# Changes to a minibinder against a C4-dicarboxylate ABC transporter

The target is a C4-dicarboxylate ABC transporter, or possibly one domain of it.

Target sequence: MLGWILEQTGLAQVAVTTFSTSDAFLCGVLNLRNRGLIQHSTLVADVKASAKTLKLSRLMTEAFDKVKLTLNHSKIMLVANDEWLVTVITSQNQTYGDRAECTFLTTDRDVYLNVHNMLNDLLDDTTTISLPRGEQATPAERA

Starting binder sequence: MLSIVEKFINVSDDLEERLFIIALKRSSEGSLTVRAGDNFVEPEFETKDPELLEEFKKELERMR

A model of the two together, with the target as the first chain:
């Protein structure tokens, strides 16, 4: 998803919110960064996304310029440069019989700005934890 | 606001990618919702631009 967007927009600012993440996603982001498609990137993950998030903490800080942990259940992508304002809101995989996902993508300026402002409020929340770059996660971040 | 919704059965995994790329052809004027499962893709595209809607319809017809 993010790769398709960045190939269309070119070099852009990126923000991603998620409940949990994977090494596959983080490696994909790192590859896009190495290809020169990411100017600055922020990841917001759920603080309660368990031991898997802590295990990936080093890869998260390699793939993203900023990594924040907070109480977060949203799955949003924001991609922006001088030409583009892209917002993606998606669901997690549903694992029963019909296994449906729903993804919303828009280039609407007002949607982007409203979601961007909401994300900035989330990042300024006093319960938000910043992962230190190049260091092991603190014991509180492993909870 | 103009919209189109269509459901495709037994389609390839790359159909969803092509639909999002079409929605990104212009930097404004479109919202795409894709509902997808194991064997279906159901796009819904909304826009105020009737020319963009017709372009989206033509791409859906080419995907059959």
């Amino acid at each position: 998803m993010l790769g398709w967007i960045l190939e269309q927009t070119g070099l852009a600012q990126v923000a991603v919110t998620t409940f949990s993440t994977s090494d596959a996603f983080l490696c994909g982001v790192l590859n896009l960064r190495n290809r020169g498609l990411i100017q600055h990137s922020t990841l917001v993950a759920d603080v309660k996304a368990s031991a898997k998030t802590l295990k990936l903490s080093r890869l998260m800080t390699e793939a993203f310029d900023k990594v924040k942990l907070t109480l977060n259940h949203s799955k949003i992508m924001l991609v922006a440069n001088d030409e583009w304002l892209v917002t993606v809101i998606t669901s997690q995989n549903q694992t029963y019989g019909d296994r449906a996902e729903c993804t919303f993508l828009t280039t609407d300026r007002d949607v982007y700005l409203n979601v961007h402002n909401m994300l900035n409020d989330l990042l300024d929340d006093t319960t938000t934890i910043s992962l230190p770059r190049g260091e092991q996660a603190t014991p509180a971040e492993r909870a | 606001m103009l919209s189109i919704v269509e459901k495709f059965i037994n389609v390839s995994d790359d159909l969803e990618e092509r639909l999002f790329i079409i929605a990104l052809k212009r930097s404004s004027e479109g919202s795409l919702t894709v509902r997808a499962g194991d064997n279906f893709v159901e796009p819904e595209f909304e826009t105020k631009d009737p020319e963009l809607l017709e372009e989206f319809k033509k791409e859906l017809e080419r995907m059959r």

All structures and outcomes here are computed predictions, not laboratory measurements.

## 1. Ser31 to His

Binder Ser31, on strand 2, rests against target Phe104 and hydrogen-bonds to target Thr106. If we swap in His, does the binder hold on any differently?

Result: Yes, it is predicted to lose hold, and no reliable complex emerges. The larger ring probably cannot reproduce serine's short hydrogen bond. Ser31 stays.

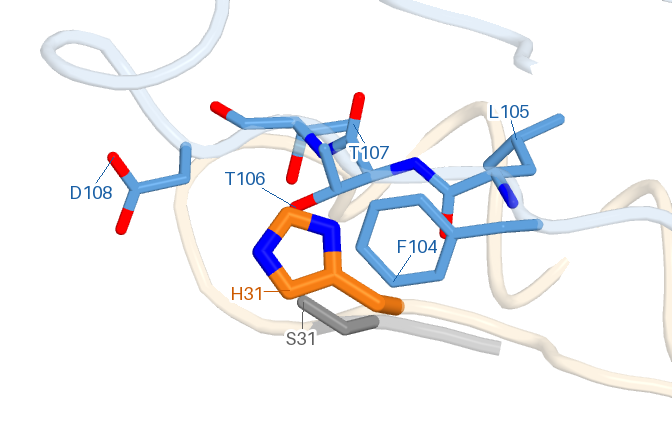
Ser31 to His, laid onto the earlier pose near target Phe104 and Thr106, with the old side chain gray, the new one orange and target residues blue. These views use one predicted model apiece and draw its polar contacts as dashes; only those that persist from model to model count as bonds in the text.

## 2. Leu24 to Val, Asp38 to His

Binder Leu24, on helix 1, nestles among target Ile5, Gln8, Trp84, Val86 and Leu105. Binder loop residue Asp38 forms a salt bridge with target Arg99. What's the binding outcome of Val24 with His38?

Result: A large predicted reduction, with the binder's placement uncertain. Valine may underfill the mostly hydrophobic patch, while histidine removes the negative charge facing the arginine. Neither is kept.

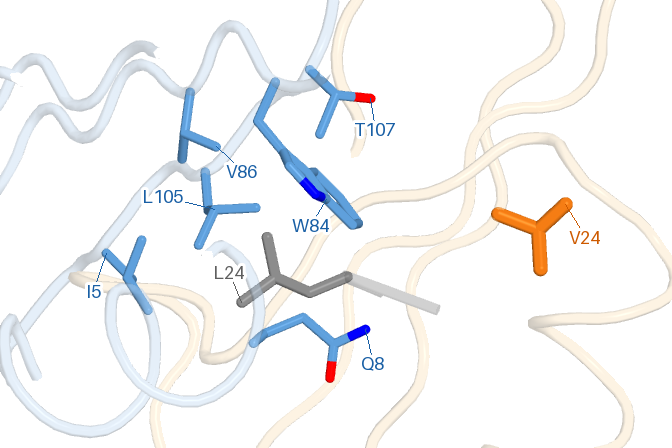
Leu24 to Val, laid onto the earlier pose among target Ile5, Trp84 and Leu105.

## 3. Gly30 to His, Thr33 to Trp

The backbone of binder loop residue Gly30 hydrogen-bonds to target Thr106 and Thr107. Thr33, on binder strand 2, grazes target Cys102, Thr103 and Phe104. His30 with Trp33: good idea or bad idea for binding?

Result: Bad idea; predicted binding drops sharply, and both are discarded. Either bulky ring might obstruct strand pairing, though there is no dependable structure to check.

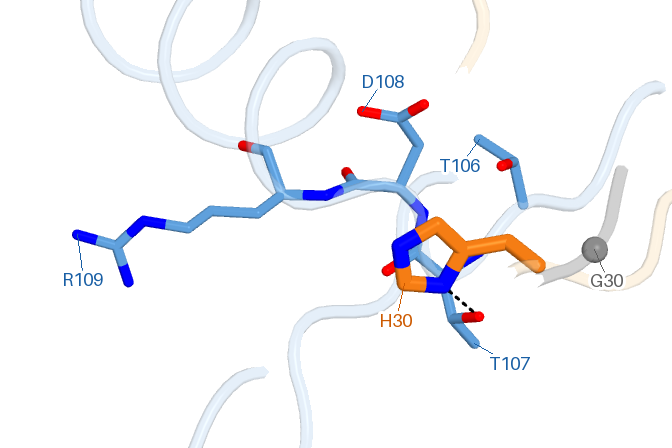
Gly30 to His beside target Thr106, Thr107, Asp108 and Arg109.

## 4. Gly30 to Val

Binder Gly30 holds target Thr106 and Thr107 through its backbone alone. How should a Val30 variant rank against the best design so far, still the starting one?

Result: Above it in predicted binding. Valine keeps those bonds, adds another backbone hydrogen bond to target Thr107 and packs against that residue. These gains seem to outweigh binder Leu24 losing contact with target Val86. Val30 is carried forward.

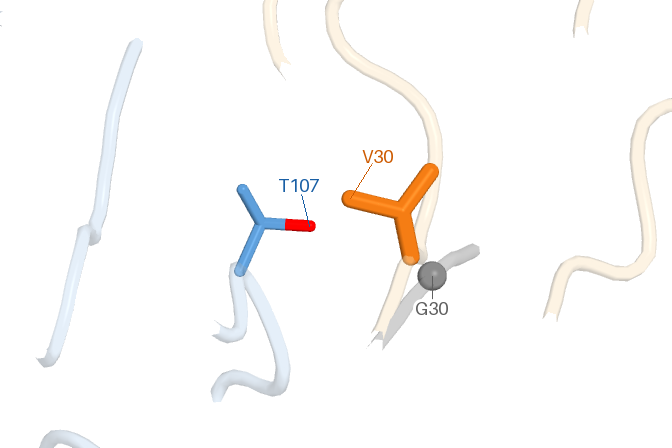
Gly30 to Val beside target Thr107.

## 5. Glu17 to Leu, Lys25 to Leu

Glu17, on binder helix 1, lies against target Trp4 and hydrogen-bonds to it. Binder loop residue Lys25 just brushes target Gln8. With leucine at both positions, does the binder hold on any differently?

Result: Yes, its predicted hold is far weaker, and its position unresolved. Leucine cannot hydrogen-bond to the tryptophan, a plausible cost, although either change could contribute. Both are dropped.

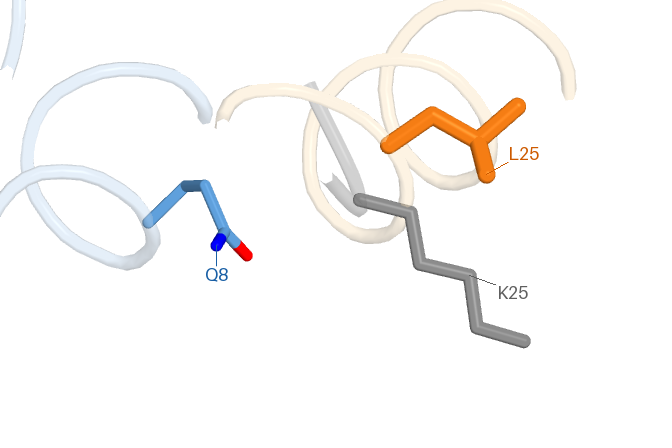
Lys25 to Leu, overlaid on the earlier pose near target Gln8.

## 6. Phe20 to Tyr, Leu24 to Phe

On binder helix 1, Phe20 contacts target Met1, Trp4, Thr103 and Leu105. Binder Leu24 meets target Ile5, Gln8, Trp84 and Leu105, its backbone also bonding to that glutamine. What's the binding outcome of Tyr20 with Phe24?

Result: A steep predicted reduction, with no trustworthy arrangement of the chains. Both side chains grow, which may crowd the helix away from the target. Neither is retained.

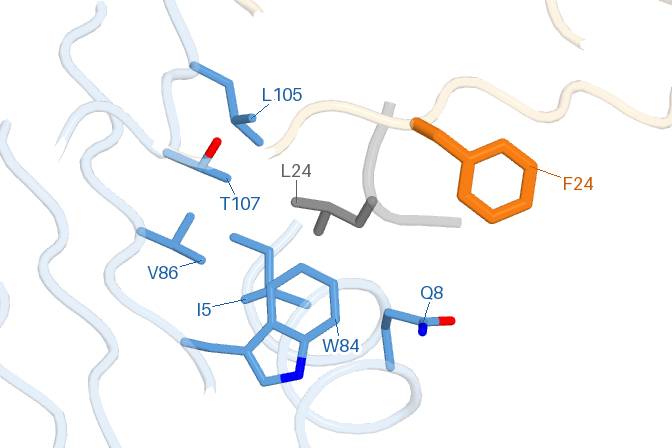
Leu24 to Phe, overlaid on the earlier pose among target Ile5, Trp84 and Leu105.

## 7. Glu17 to Leu, Leu24 to Thr

Binder Glu17 bonds to target Trp4, and binder Leu24 covers the patch around target Ile5 and Leu105. Leu17 with Thr24: good idea or bad idea?

Result: Bad idea; computed binding falls a long way, and the contacts are uncertain. The tryptophan loses a hydrogen-bond partner, and small, polar threonine probably suits the greasy patch poorly. Both are set aside.

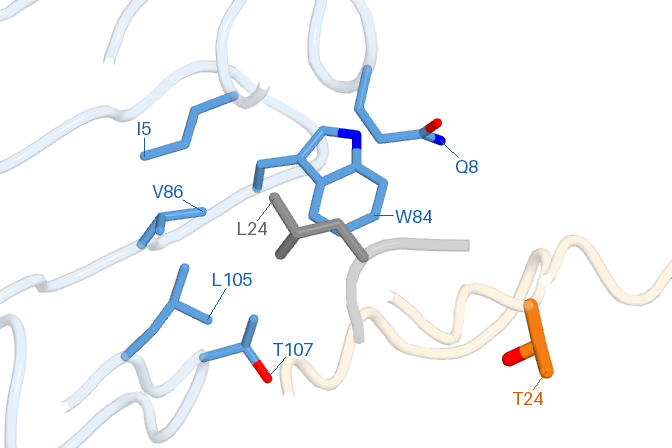
Leu24 to Thr, laid onto the earlier pose among target Ile5, Trp84 and Leu105.

## 8. Val30 to Gln, Arg35 to Val

Binder Val30 bonds through its backbone to target Thr106 and Thr107 and leans on the latter. Arg35, on binder strand 2, skims target Glu101 and Cys102. How should Gln30 with Val35 rank against the best design so far?

Result: Far below it in predicted binding, without a settled complex. Flexible glutamine may support the loop less well than valine, but the two changes cannot be separated. Neither is kept.

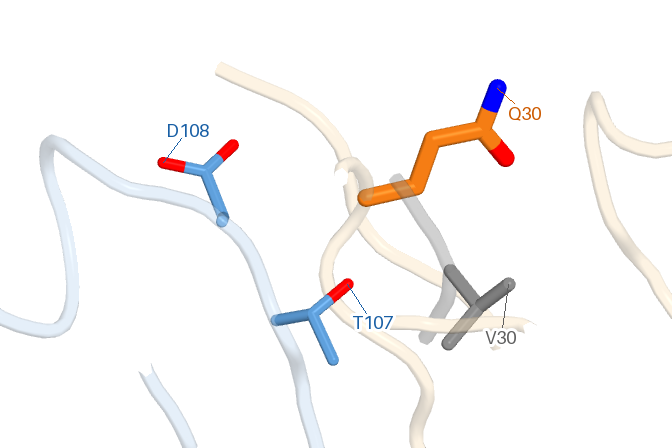
Val30 to Gln, laid onto the earlier pose near target Thr107 and Asp108.

## 9. Ser28 to His

The backbone of binder loop residue Ser28 hydrogen-bonds to target Thr107. If we swap in His, does the binder hold on any differently?

Result: Yes, its modelled hold weakens. Histidine packs against target Glu83 and Trp84 and bonds to the glutamate's backbone, while binder Glu29 takes over the bond to target Thr107. The loop may pay for these new contacts with an unfavorable rearrangement. Ser28 stays.

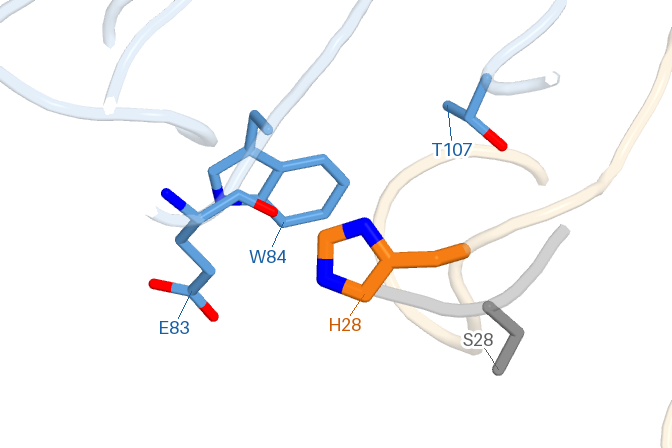
Ser28 to His beside target Glu83, Trp84 and Thr107.

## 10. Glu17 to Met, Thr33 to Gln

Binder Glu17 touches and hydrogen-bonds to target Trp4, while binder Thr33 has only slight contact with target Cys102 through Phe104. What's the binding outcome of Met17 with Gln33?

Result: A large predicted reduction, leaving no reliable interface. Methionine gives up glutamate's carboxylate, and glutamine favors strands less than threonine does; either could matter. Both are discarded.

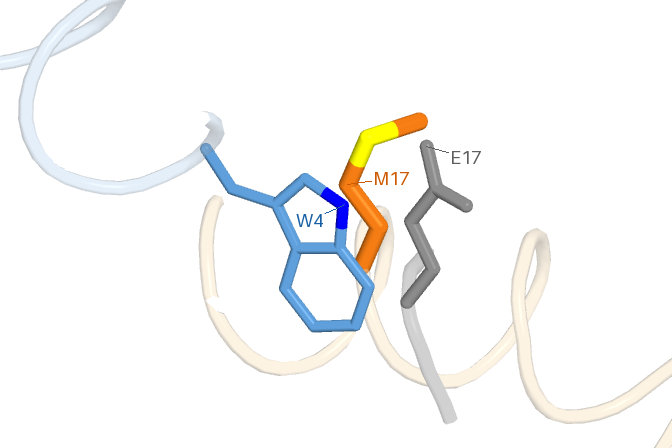
Glu17 to Met beside target Trp4.

## 11. Arg35 to Leu

Binder Arg35 scarcely reaches target Glu101 and Cys102. Leucine here: good idea or bad idea?

Result: Neither, really. Predicted binding holds steady. Leucine only grazes those residues and target Ala100, suggesting that this side chain contributes little and that binder Gln30 may be the costlier change in variant 8. Arg35 remains.

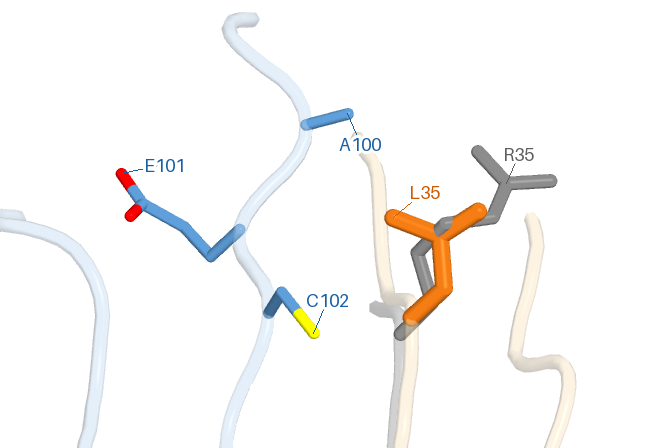
Arg35 to Leu near target Ala100, Glu101 and Cys102.

## 12. Gly37 to Ser

Gly37, on binder strand 2, lightly touches target Arg99 and Ala100. How should a Ser37 variant rank against the best design so far?

Result: Level with it in predicted binding. Serine skims target Tyr96 through Ala100, binder Glu16 gains a hydrogen bond to target Tyr96, and binder Phe40 meets target Ala100. These peripheral contacts apparently add little. Gly37 stays.

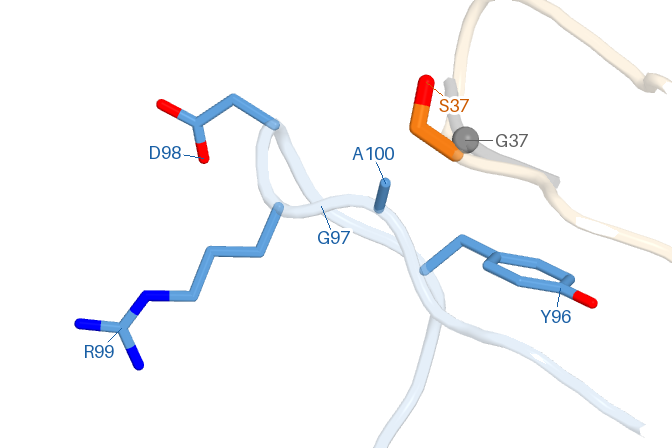
Gly37 to Ser alongside target Tyr96 through Ala100.

## 13. Ser27 to Pro, Ala36 to Met

Binder loop residue Ser27 rests on target Trp84, and Ala36, on binder strand 2, pairs backbones with target Glu101. With Pro27 and Met36, does the binder hold on any differently?

Result: Yes, it is predicted to hold on far better. Both positions keep their contacts, while binder Glu16 gains packing against target Trp4, and binder Phe20 against target Ile5. Proline may stiffen the loop and methionine may favor the strand, but neither can take sole credit. Both are carried forward.

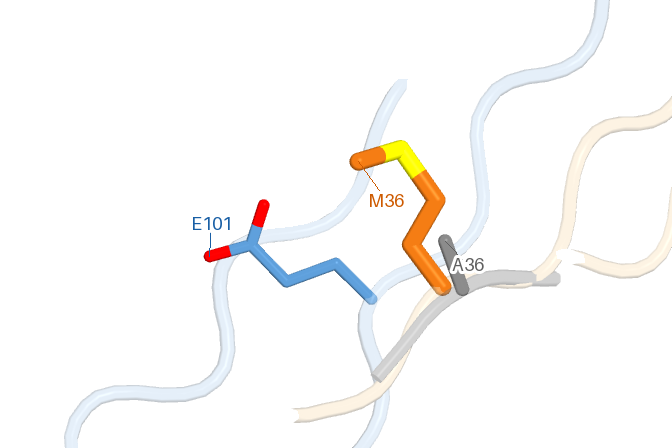
Ala36 to Met beside target Glu101.

## 14. Phe20 to Val, Ile21 to Val

Binder Phe20 now contacts target Met1, Trp4, Ile5, Thr103 and Leu105. Its helix neighbor Ile21 hardly reaches target Gln8. What's the binding outcome of valine at both?

Result: A predicted improvement. Binder Val20 retains target Met1, Trp4 and Leu105, binder Val21 packs against target Gln8, and binder Glu16 reaches target Met1. Smaller side chains may let the helix settle closer. There are apparent costs: binder Glu17 approaches the like-charged target Glu7, and binder Val30 stops packing against target Thr107. Both changes are carried forward.

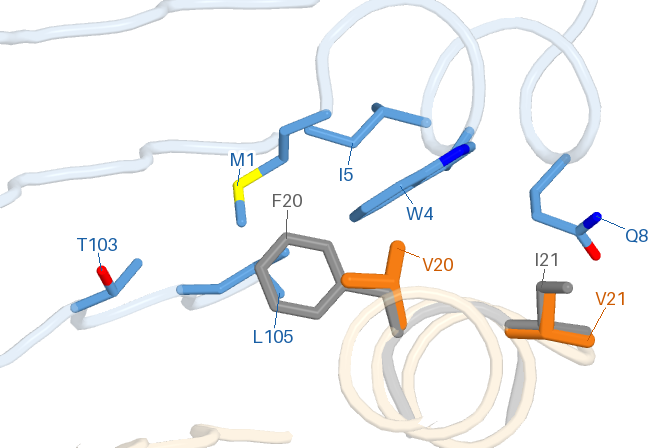
Phe20 to Val and Ile21 to Val near target Met1, Trp4, Gln8 and Leu105.

## 15. Val30 to Gln, Val34 to Asn

Binder Val30 makes backbone hydrogen bonds to target Thr106 and Thr107. Val34, on binder strand 2, pairs with the backbone of target Thr103. Gln30 with Asn34: good idea or bad idea?

Result: Bad idea; expected binding drops heavily, and no clear docking emerges. Branched valine favors an extended backbone, so these polar replacements may loosen the pairing. Both valines stay.

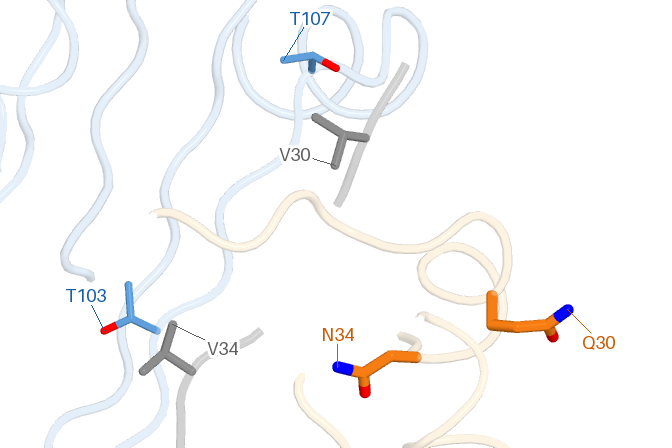
Val30 to Gln and Val34 to Asn, overlaid on the earlier pose near target Thr103 and Thr107.

## 16. Pro27 to Tyr, Val34 to Gln

Binder Pro27 sits against target Trp84, and binder Val34 pairs backbones with target Thr103. How should Tyr27 with Gln34 rank against the best design so far?

Result: Far below it in predicted binding, with the new contacts uncertain. A bulkier, looser loop or a less stable strand could be responsible. Neither change is kept.

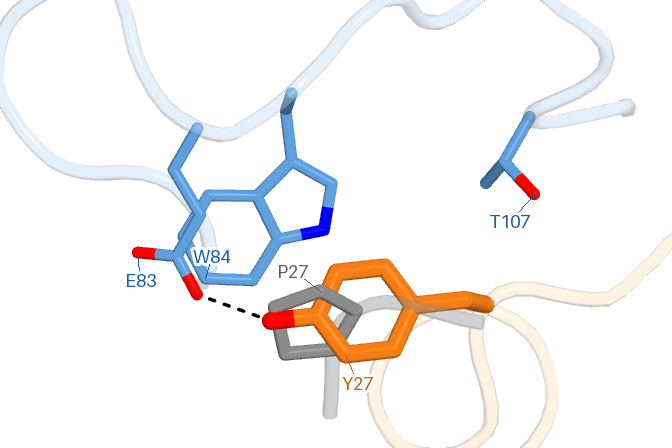
Pro27 to Tyr near target Glu83, Trp84 and Thr107.

## 17. Glu16 to Gln, Arg26 to His

Glu16, on binder helix 1, lies against target Met1 and Trp4. Binder loop residue Arg26 brushes target Trp84. With Gln16 and His26, does the binder hold on any differently?

Result: Yes, it is predicted to lose hold. Both positions touch the same partners, and binder Glu17 no longer sits close to target Glu7, so the contacts do not explain the decline. Both changes are dropped.

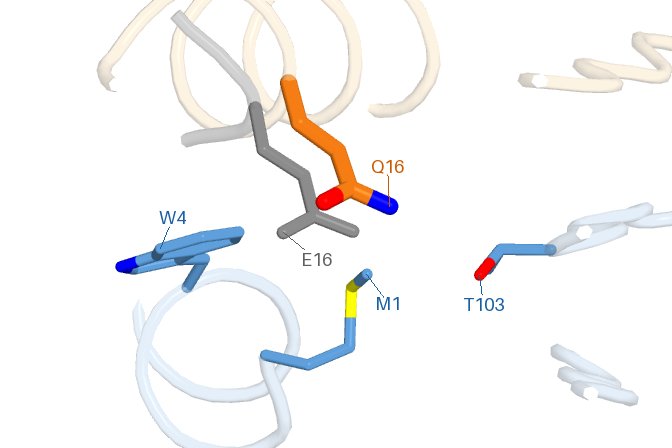
Glu16 to Gln near target Met1, Trp4 and Thr103.

## 18. Glu17 to Phe, Val30 to Tyr

Binder Glu17 rests on target Trp4 near target Glu7, while the backbone of binder Val30 bonds to target Thr106 and Thr107. What's the binding outcome of Phe17 with Tyr30?

Result: A large predicted reduction, despite removing the like-charge pairing. Either aromatic ring may be too bulky, though the modelled complex is too uncertain to tell. Neither is retained.

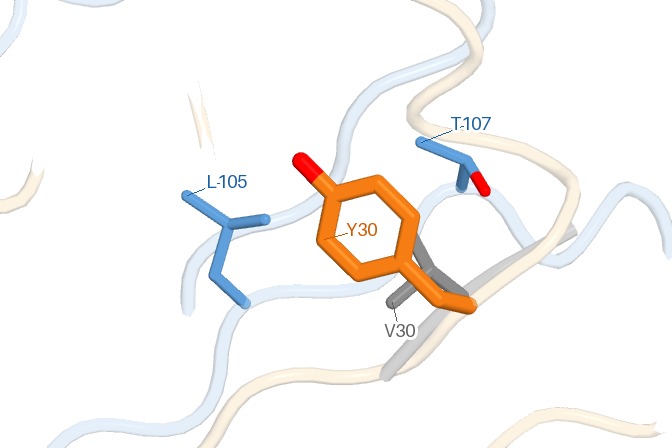
Val30 to Tyr, laid onto the earlier pose near target Leu105 and Thr107.

## 19. Ser28 to Leu, Thr33 to Leu

Binder Ser28 bonds through its backbone to target Thr107, and binder Thr33 grazes target Cys102 through Phe104. Leucine at both: good idea or bad idea?

Result: Bad idea; predicted binding falls steeply, and the binder cannot be placed reliably. The small polar residues may help shape the loop and strand. Both changes are discarded.

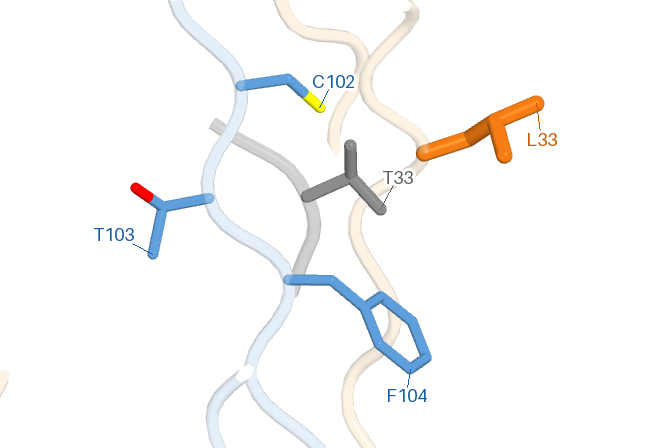
Thr33 to Leu, overlaid on the earlier pose near target Cys102, Thr103 and Phe104.

## Which design ranks highest?

Variant 14 does, far above the start in predicted binding and with a confidently modelled interface. It carries Phe20 to Val, Ile21 to Val, Ser27 to Pro, Gly30 to Val and Ala36 to Met.

Final binder sequence: MLSIVEKFINVSDDLEERLVVIALKRPSEVSLTVRMGDNFVEPEFETKDPELLEEFKKELERMR

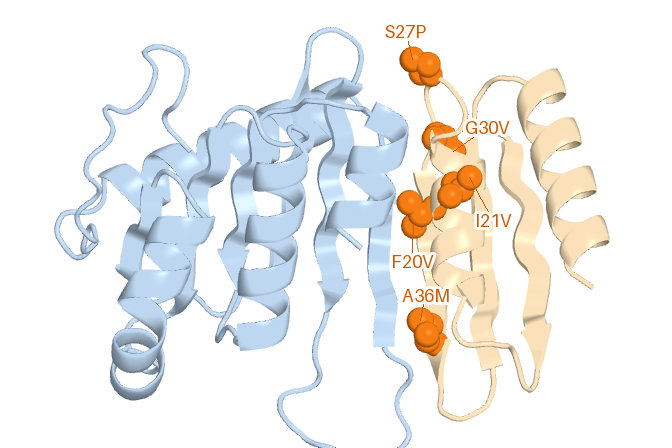
The whole final complex, with the target pale blue, the binder pale orange and side chains that differ from the start as orange spheres.

## What does this target want from a binder?

The predictions favor a paired strand beside a closely fitting helix. Binder Leu32, Val34 and Met36 pair backbones with target Leu105, Thr103 and Glu101, so strand-friendly side chains seem suitable. Binder position 31 prefers small, hydrogen-bonding serine to histidine.

On the binder helix, they favor modest hydrophobic residues, Val20, Val21 and Leu24, against target Met1, Trp4, Ile5, Gln8, Trp84 and Leu105, with binder Glu16 and Glu17 beside target Trp4. In the binder loop, they favor compact residues: Pro27 against target Trp84, and Ser28 and Val30 presenting their backbones to target Thr107. Only the benefit of binder Val30 is shown in isolation.

The predictions disfavor histidine at binder position 28 or 31. They also suggest avoiding long or aromatic residues at binder position 30, polar ones at 34, and replacements of binder Glu17, Leu24 or Thr33, though these warnings all rest on paired changes.